The target is 5-carboxymethyl-2-hydroxymuconate isomerase from Bacteroidota.

Target sequence: MPHITLECSNNIEADFKAIFQTLADELVATGHIPRLGVKCRAVPSSDHFIIDGNPDYKMVNLLIRLREGRSLEVRKELSEIGMKVLQKYFEKEINAKEIILSTEIKELIVGLDLTKNAVR

Starting nanobody, numbered sequentially along the chain: QVQLVESGGGLVQAGGSLRLSCAASGRTDEIFGMAWFRRAPGKEREFVAAIDFDSGRLYYTDSVKGRFTISRDHAKNTVSLQMNSLRPEDTAVYYCAASFSEYLNDEKFDSWGQGTRVTVSA

Predicted starting complex, target first:
């Protein structure tokens, strides 16, 4: 674990591989995220509606799903790292006043999360 | 591949304290958990304590609960075992082990240290 998901409006254009590499490196560097468990994906929406429906508005939500047991302080640190990385990669959209960025941490209940990691 | 080196063993009187350390090197960011095991003379190796790196949960065998504390310093890639209120039956070689299994309930440990001797005299 974790599962790292970027949920985004379909008008987002980004180098997702670069974003994922930066997220993985910075999250793993905290010591609270094992690298061998990092799994990233981007999920564009088919449709979206932001505020008043202006088609130039964009959204990116970073969802980090991880097993429970980390303290609130650790989860806050991970969320803040996520937001910092998003702000770095979407600086142009922030300056254009056309984007909402959000992050969230979601805990998975011990015993209900199963993973067969057969990559290595 | 990780290498594990234990330190901090020695001779101590019953009721005393020792702190063991396990330094990890190599691909340490791929570790899912670390544990301490011990082997008394003439006995099988037994589980003592573990820390789950994916959740932060701590596990202890019943005979050491309240006396031993496992902790991690991720900045130094070190896991420690603080052993208080030591008893002669705690005499053993203590081994550090690391797991690369994402199923941490699967008590499989893939890397082992050479061990550090703890002797508790009456």
């Amino acid at each position: 674990m974790p599962h790292i998901t970027l949920e985004c409006s379909n008008n987002i254009e980004a180098d997702f591989k670069a974003i994922f590499q930066t997220l993985a490196d910075e999250l793993v560097a905290t010591g609270h995220i094992p690298r061998l468990g990092v799994k990233c994906r981007a999920v564009p929406s088919s449709d979206h509606f932001i505020i008043d429906g202006n088609p130039d508005y964009k959204m990116v939500n970073l969802l980090i799903r991880l097993r429970e047991g980390r303290s609130l302080e650790v989860r806050k640190e991970l969320s803040e790292i996520g937001m910092k990385v998003l702000q770095k990669y979407f600086e142009k959209e922030i300056n254009a006043k056309e984007i909402i960025l959000s992050t969230e941490i979601k805990e998975l209940i011990v015993g209900l999360d199963l993973t067969k990691n057969a990559v290595r | 591949q990780v290498q594990l080196v234990e330190s901090g063993g020695g001779l101590v009187q019953a009721g005393g304290s020792l702190r063991l350390s396990c330094a990890a090197s190599g691909r340490t960011d791929e570790i899912f958990g670390m544990a301490w095991f011990r082997r008394a003379p003439g006995k099988e190796r037994e589980f003592v304590a573990a820390i789950d790196f994916d959740s932060g949960r701590l596990y202890y065998t019943d005979s050491v609960k309240g006396r031993f504390t496992i902790s991690r310093d991720h900045a130094k890639n070190t896991v420690s075992l603080q052993m208080n209120s030591l008893r002669p039956e705690d005499t053993a070689v203590y081994y550090c082990a690391a797991s690369f299994s994402e199923y941490l309930n699967d008590e499989k440990f893939d890397s082992w240290g050479q061990g550090t001797r703890v002797t508790v005299s009456a």

All structures and effects on binding described here are computed predictions, not laboratory measurements.

When S to Q at position 55 and E to W at position 102 are introduced into the starting nanobody, our first working design, predicted binding declines sharply. In CDR2, S55 shares a backbone hydrogen bond with the target's R70. In CDR3, E102 forms a salt bridge with target K39, hydrogen bonds with M1, R67 and N117, and rests against T115 and N117. The variant cannot be placed reliably on the target. Tryptophan seems ill suited to such a polar site, but the two mutations are not tested apart, and neither is kept.

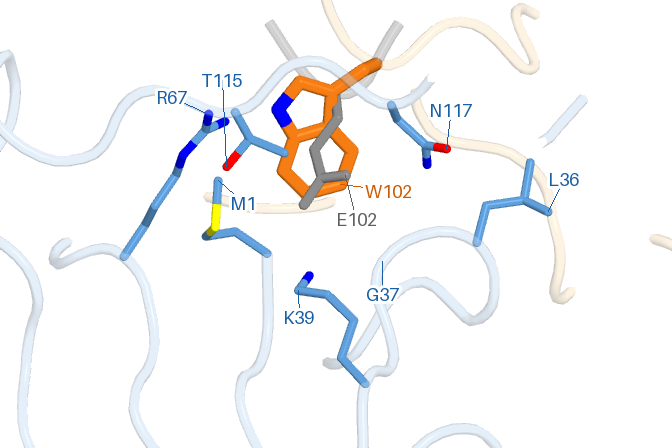
E to W at position 102 near target M1, K39 and N117, with the old side chain gray, the new one orange and target residues blue. The close-ups each come from a single predicted structure, whose polar contacts are dashed; the description keeps to bonds found in a majority of the models.

The binder bearing R to G at position 57 is predicted to underperform the working design. This CDR2 arginine pairs with the target's E68 and lies against V110. Glycine has no side chain to do either job, which may explain the loss, although the new binding geometry is uncertain. R57 stays.

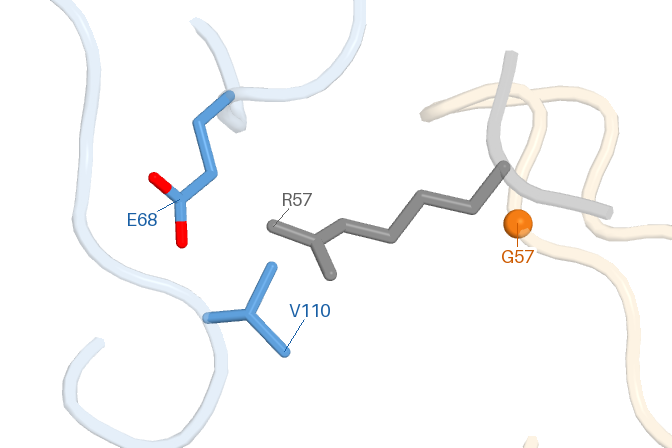
R to G at position 57, with target E68 and V110.

Comparing E to V at position 102 with the working design gives a large predicted advantage to the working design. No dependable complex emerges, but valine can neither pair with the target's K39 nor accept side-chain hydrogen bonds. Replacing this glutamate alone is enough for a severe penalty.

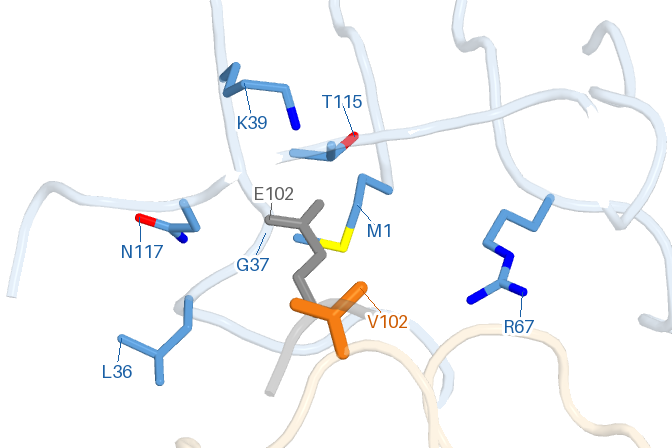
E to V at position 102, with target M1, K39 and N117.

E to D at position 102 is worth a look, because it impairs predicted binding while preserving the charge. The variant's contacts are unresolved. Aspartate is one methylene shorter, so it plausibly struggles to reach the target's M1, K39 and N117 together. E102 is retained.

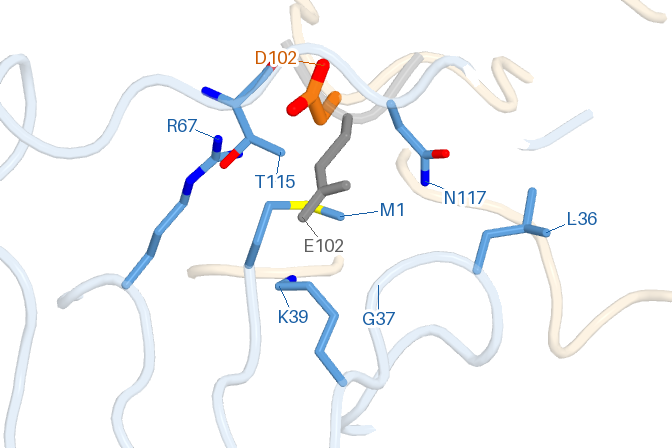
E to D at position 102, with target M1, K39 and N117.

Under R to W at position 57, the binder's predicted affinity moves steeply downward. Tryptophan offers ample surface for the target's V110 but no charge for E68, and the model finds no convincing fit. Together with the glycine result, this suggests that bulk cannot substitute for arginine's flexible, polar side chain.

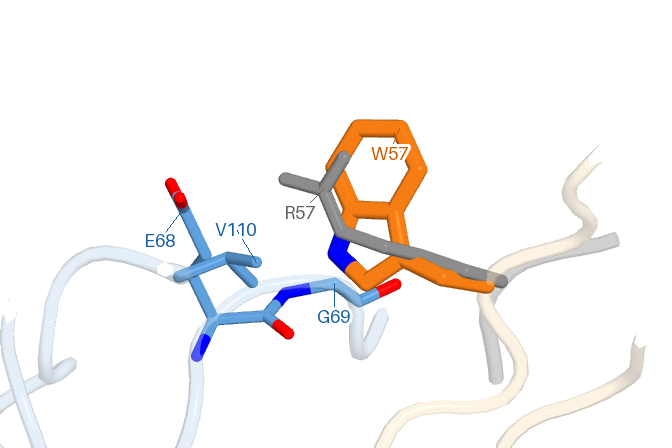
R to W at position 57, with target E68, G69 and V110.

Assuming the binder acquires Y to E at position 103, the complex is expected to be far more stable. The CDR3 tyrosine leans on the target's L114, whereas glutamate lies along K116 and forms a salt bridge with it. The binder's R57 also settles against target E68. A charge pair apparently serves this spot better than a hydrophobic contact, and the variant becomes the working design.

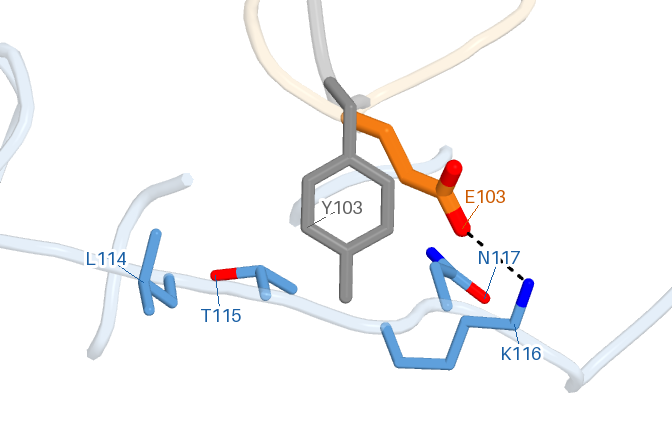
Y to E at position 103, with target L114 and K116.

When I to T at position 31 enters the working design, predicted binding holds about steady. Either side chain at this CDR1 position only grazes the target's P34. Elsewhere, the binder's framework residue H74 gains a hydrogen bond to the backbone of target A29, while R57 loses its packing against target E68. With no clear benefit, the mutation is left behind.

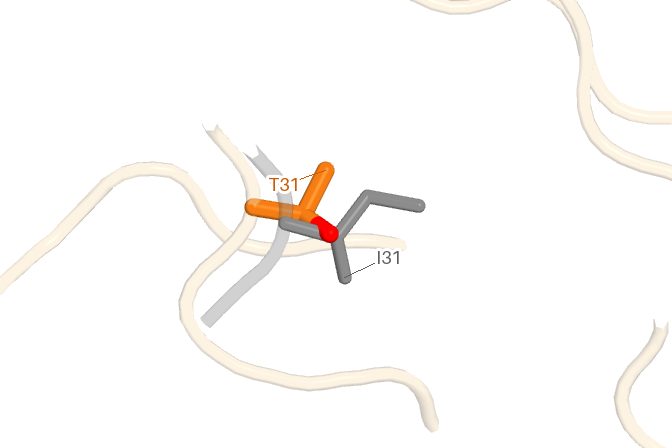
I to T at position 31, with no target residue near enough to draw.

The binder bearing D to N at position 54 and F to T at position 100 falls far short of the working design in predicted binding. D54, in CDR2, forms salt bridges with the target's R67 and R70, hydrogen bonds to the M1 backbone and touches P34. F100, in CDR3, covers target L36. Asparagine removes the charge and threonine shrinks the hydrophobic surface. Either could matter, but there is no trustworthy structure to inspect, and both are dropped.

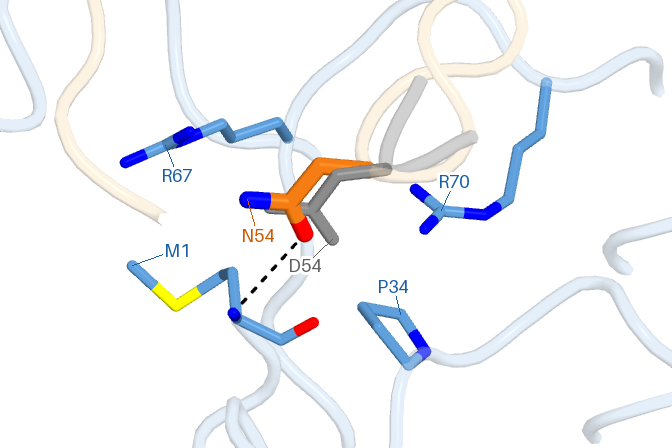
D to N at position 54, with target M1, P34, R67 and R70.

Set against the working design, F to T at position 53 with E to D at position 102 is at a large predicted disadvantage. F53, in CDR2, lightly brushes the target's H32, P34 and R70, and the variant's placement is uncertain. The shorter acid at 102 is already unfavorable alone. The steeper fall here hints that the ring at 53 also matters, though the working design has changed in between.

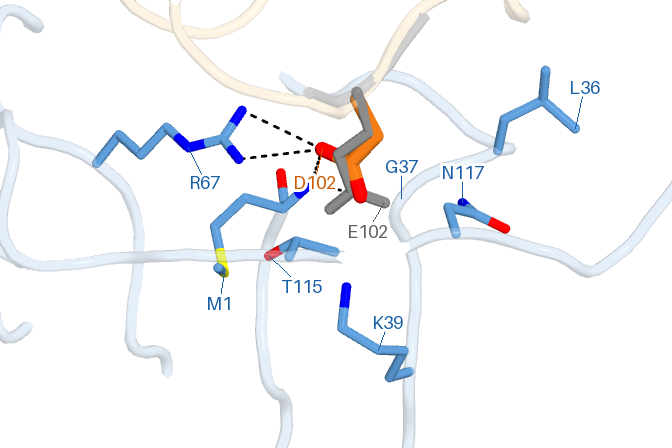
E to D at position 102, with target K39, R67 and N117.

The pairing of G to S at position 33 and S to G at position 55 deserves attention, because it improves predicted binding. Position 33, in CDR1, has no lasting target contact before or after. G55 preserves the backbone hydrogen bond with target R70, while D54 loses its own backbone bond to that residue. The binder's R57 trades its salt bridge and packing with target E68 for a hydrogen bond to the E68 backbone. Glycine may let CDR2 sit more comfortably, or serine may help from within the nanobody. Both mutations join the working design.

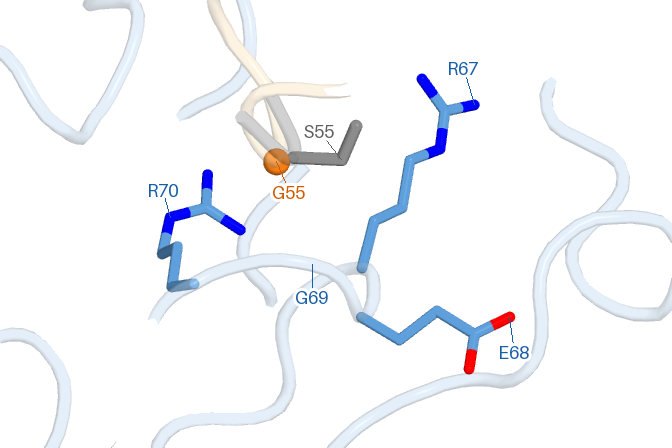
S to G at position 55, with target R67, E68, G69 and R70.

Under I to T at position 31, now made in this updated working design, computed affinity drops sharply. I31 still only skims the target's P34, and the variant yields no reliable complex, so the contacts do not explain the result. A mutation tolerated in one background can be costly in another, and I31 stays.

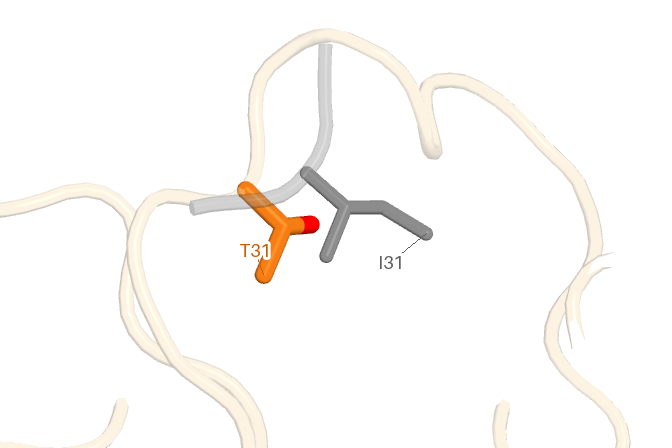
I to T at position 31, with no target residue within drawing distance.

If the binder acquires G to H at position 55 and F to Q at position 100, the modelled complex becomes less stable. Histidine presses against the target's R67 and V110 but gives up the backbone hydrogen bond with R70, and the binder's R57 returns from the backbone of target E68 to a salt bridge. Glutamine still meets target L36, though with a more polar surface. Either change could be responsible, and neither is carried forward.

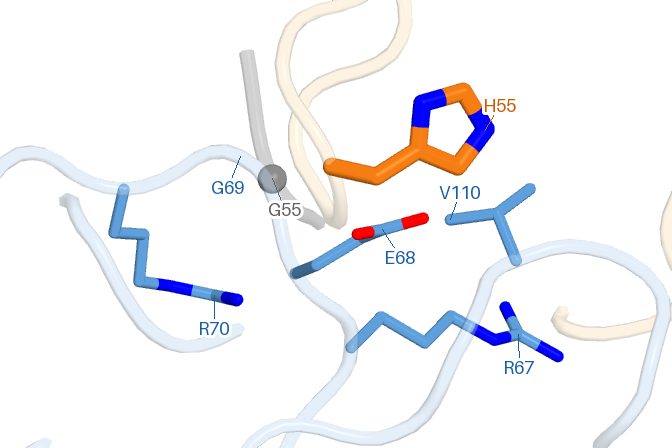
G to H at position 55, with target R67, R70 and V110.

When E to M at position 30 is introduced, predicted binding declines. Both side chains at this CDR1 position contact the target's L36, but only glutamate forms a salt bridge with R120. An added contact between the binder's F32 and target G37 apparently cannot repay the lost charge pair, so E30 remains.

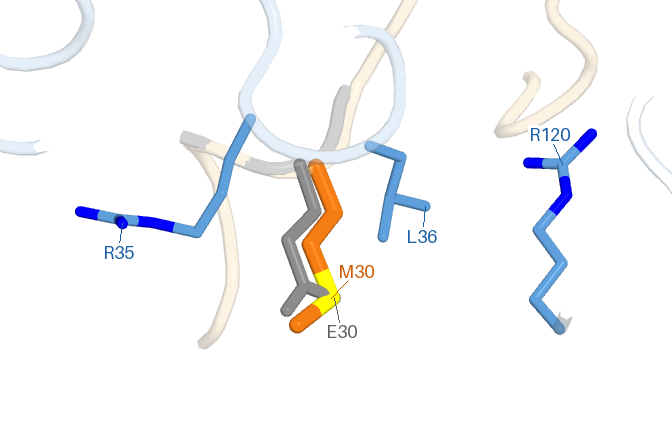
E to M at position 30, with target R35, L36 and R120.

The binder bearing D to S at position 54 and G to R at position 55 is predicted to underperform the working design by a wide margin. S54 hydrogen bonds with the target's R67 and R70, but the salt bridges and the contacts with M1 and P34 disappear. R55 keeps the backbone bond to target R70 while bringing a positive side chain against R67, and the binder's R57 loses its hold on target E68 and V110. Removing an acid and adding a base probably both clash with this positive patch.

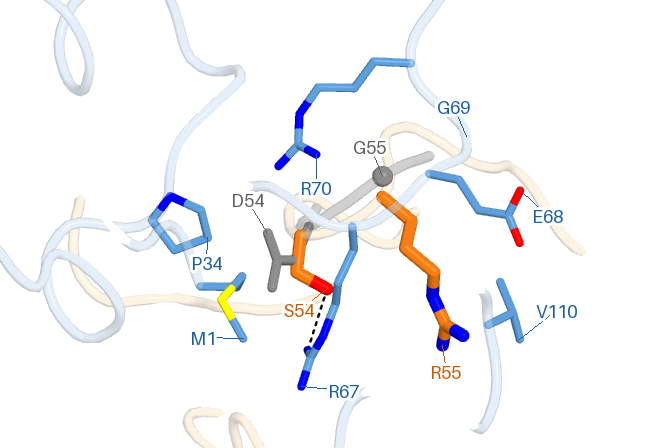
D to S at position 54 and G to R at position 55, with target M1, P34, R67 and R70.

Between the working design and a variant with D to Q at position 54 and L to R at position 104, predicted binding favors the working design. Glutamine retains the contacts with target M1 and P34 and touches R67, but forms no salt bridges. In CDR3, L104 lies against that same target R67, and arginine in its place brings like charges together. Poorer charge matching is the likely cause, though its share at each position is unknown.

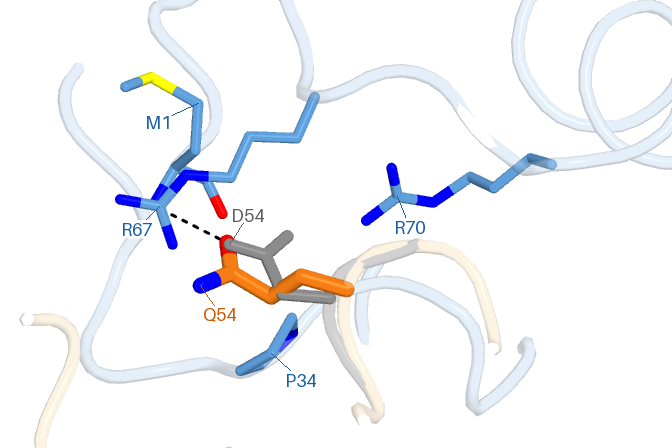
D to Q at position 54, with target M1, P34, R67 and R70.

D to E at position 106 is worth a look, because it leaves predicted binding essentially unmoved. This CDR3 aspartate makes no persistent target contact, and the longer glutamate only just reaches the target's K116. So marginal an approach seems to add little, and D106 is kept.

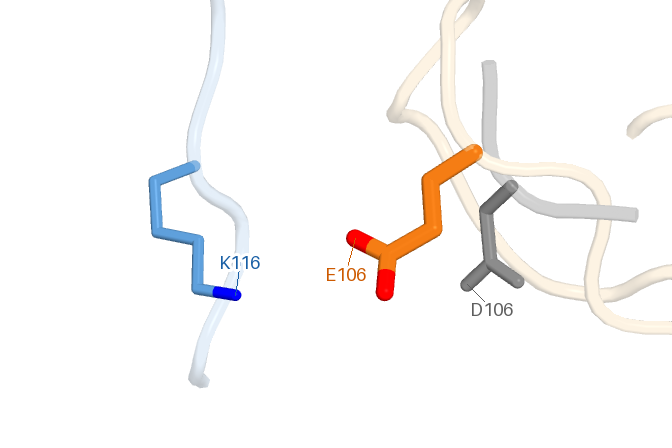
D to E at position 106, with target K116.

Under G to Y at position 55, modelled affinity moves downward. Tyrosine hydrogen bonds to the target's R67 and spreads across R67, E68 and V110, but the backbone bond from position 55 to target R70 is lost. So are the binder's R57 bond to the target E68 backbone and its E102 packing against target N117. The ring seems to disturb more than it contributes, and glycine stays.

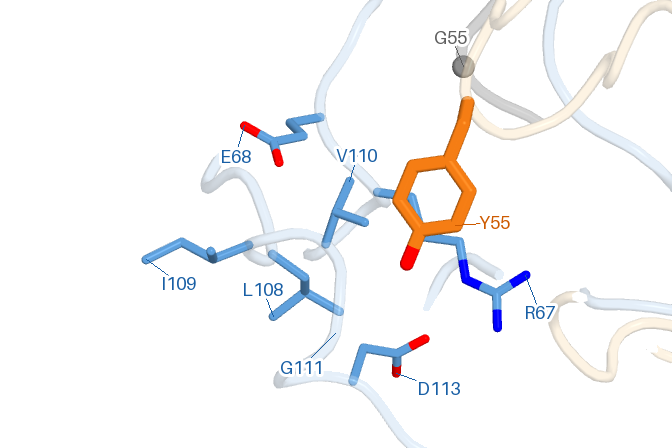
G to Y at position 55, with target R67, E68 and V110.

Assuming the binder acquires F to Y at position 53, the complex is predicted to be more stable. The ring remains in light contact with the target's H32, P34 and R70 and now also brushes G31. The binder's H74 shifts its hydrogen bond from the backbone of target G31 to that of A29, and its packing from H32 to G31. The new hydroxyl has no evident bonding partner on the target, so the benefit may be indirect. The mutation is kept.

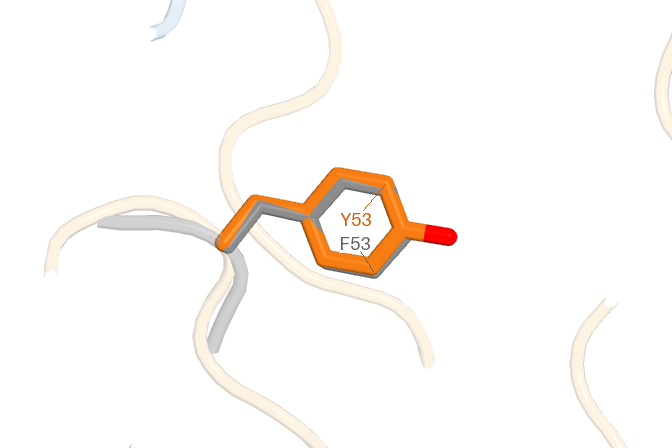
F to Y at position 53, with no target residue near enough to draw.

This variant is the best design overall and is predicted to bind far better than the start. It carries G to S at position 33, F to Y at position 53, S to G at position 55 and Y to E at position 103.

Final sequence: QVQLVESGGGLVQAGGSLRLSCAASGRTDEIFSMAWFRRAPGKEREFVAAIDYDGGRLYYTDSVKGRFTISRDHAKNTVSLQMNSLRPEDTAVYYCAASFSEELNDEKFDSWGQGTRVTVSA

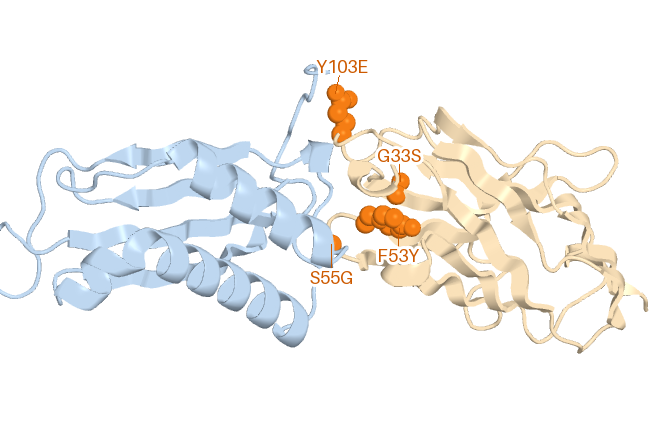
The final complex, with the target pale blue, the binder pale orange and side chains that differ from the start as orange spheres.

Against this target, the predictions favor acidic side chains placed to meet its lysines and arginines: binder E102 with target K39, E103 with K116, E30 with R120, and D54 with R67 and R70. Position 102 prefers glutamate even over aspartate, while the case for D54 rests on its contacts and on paired mutations. The binder's D29 also pairs with target R35, although it is never varied.

Around these charges, the predictions favor arginine at binder position 57, tyrosine at 53, isoleucine at 31, and glycine at 55 together with serine at 33. The binder's F32, F100 and L104 supply hydrophobic contact with the target's P34, L36 and V110, though their separate contributions are untested. The changes to avoid are neutralizing the interface acids, adding positive charge beside the target's R67, and crowding position 55 with a large side chain.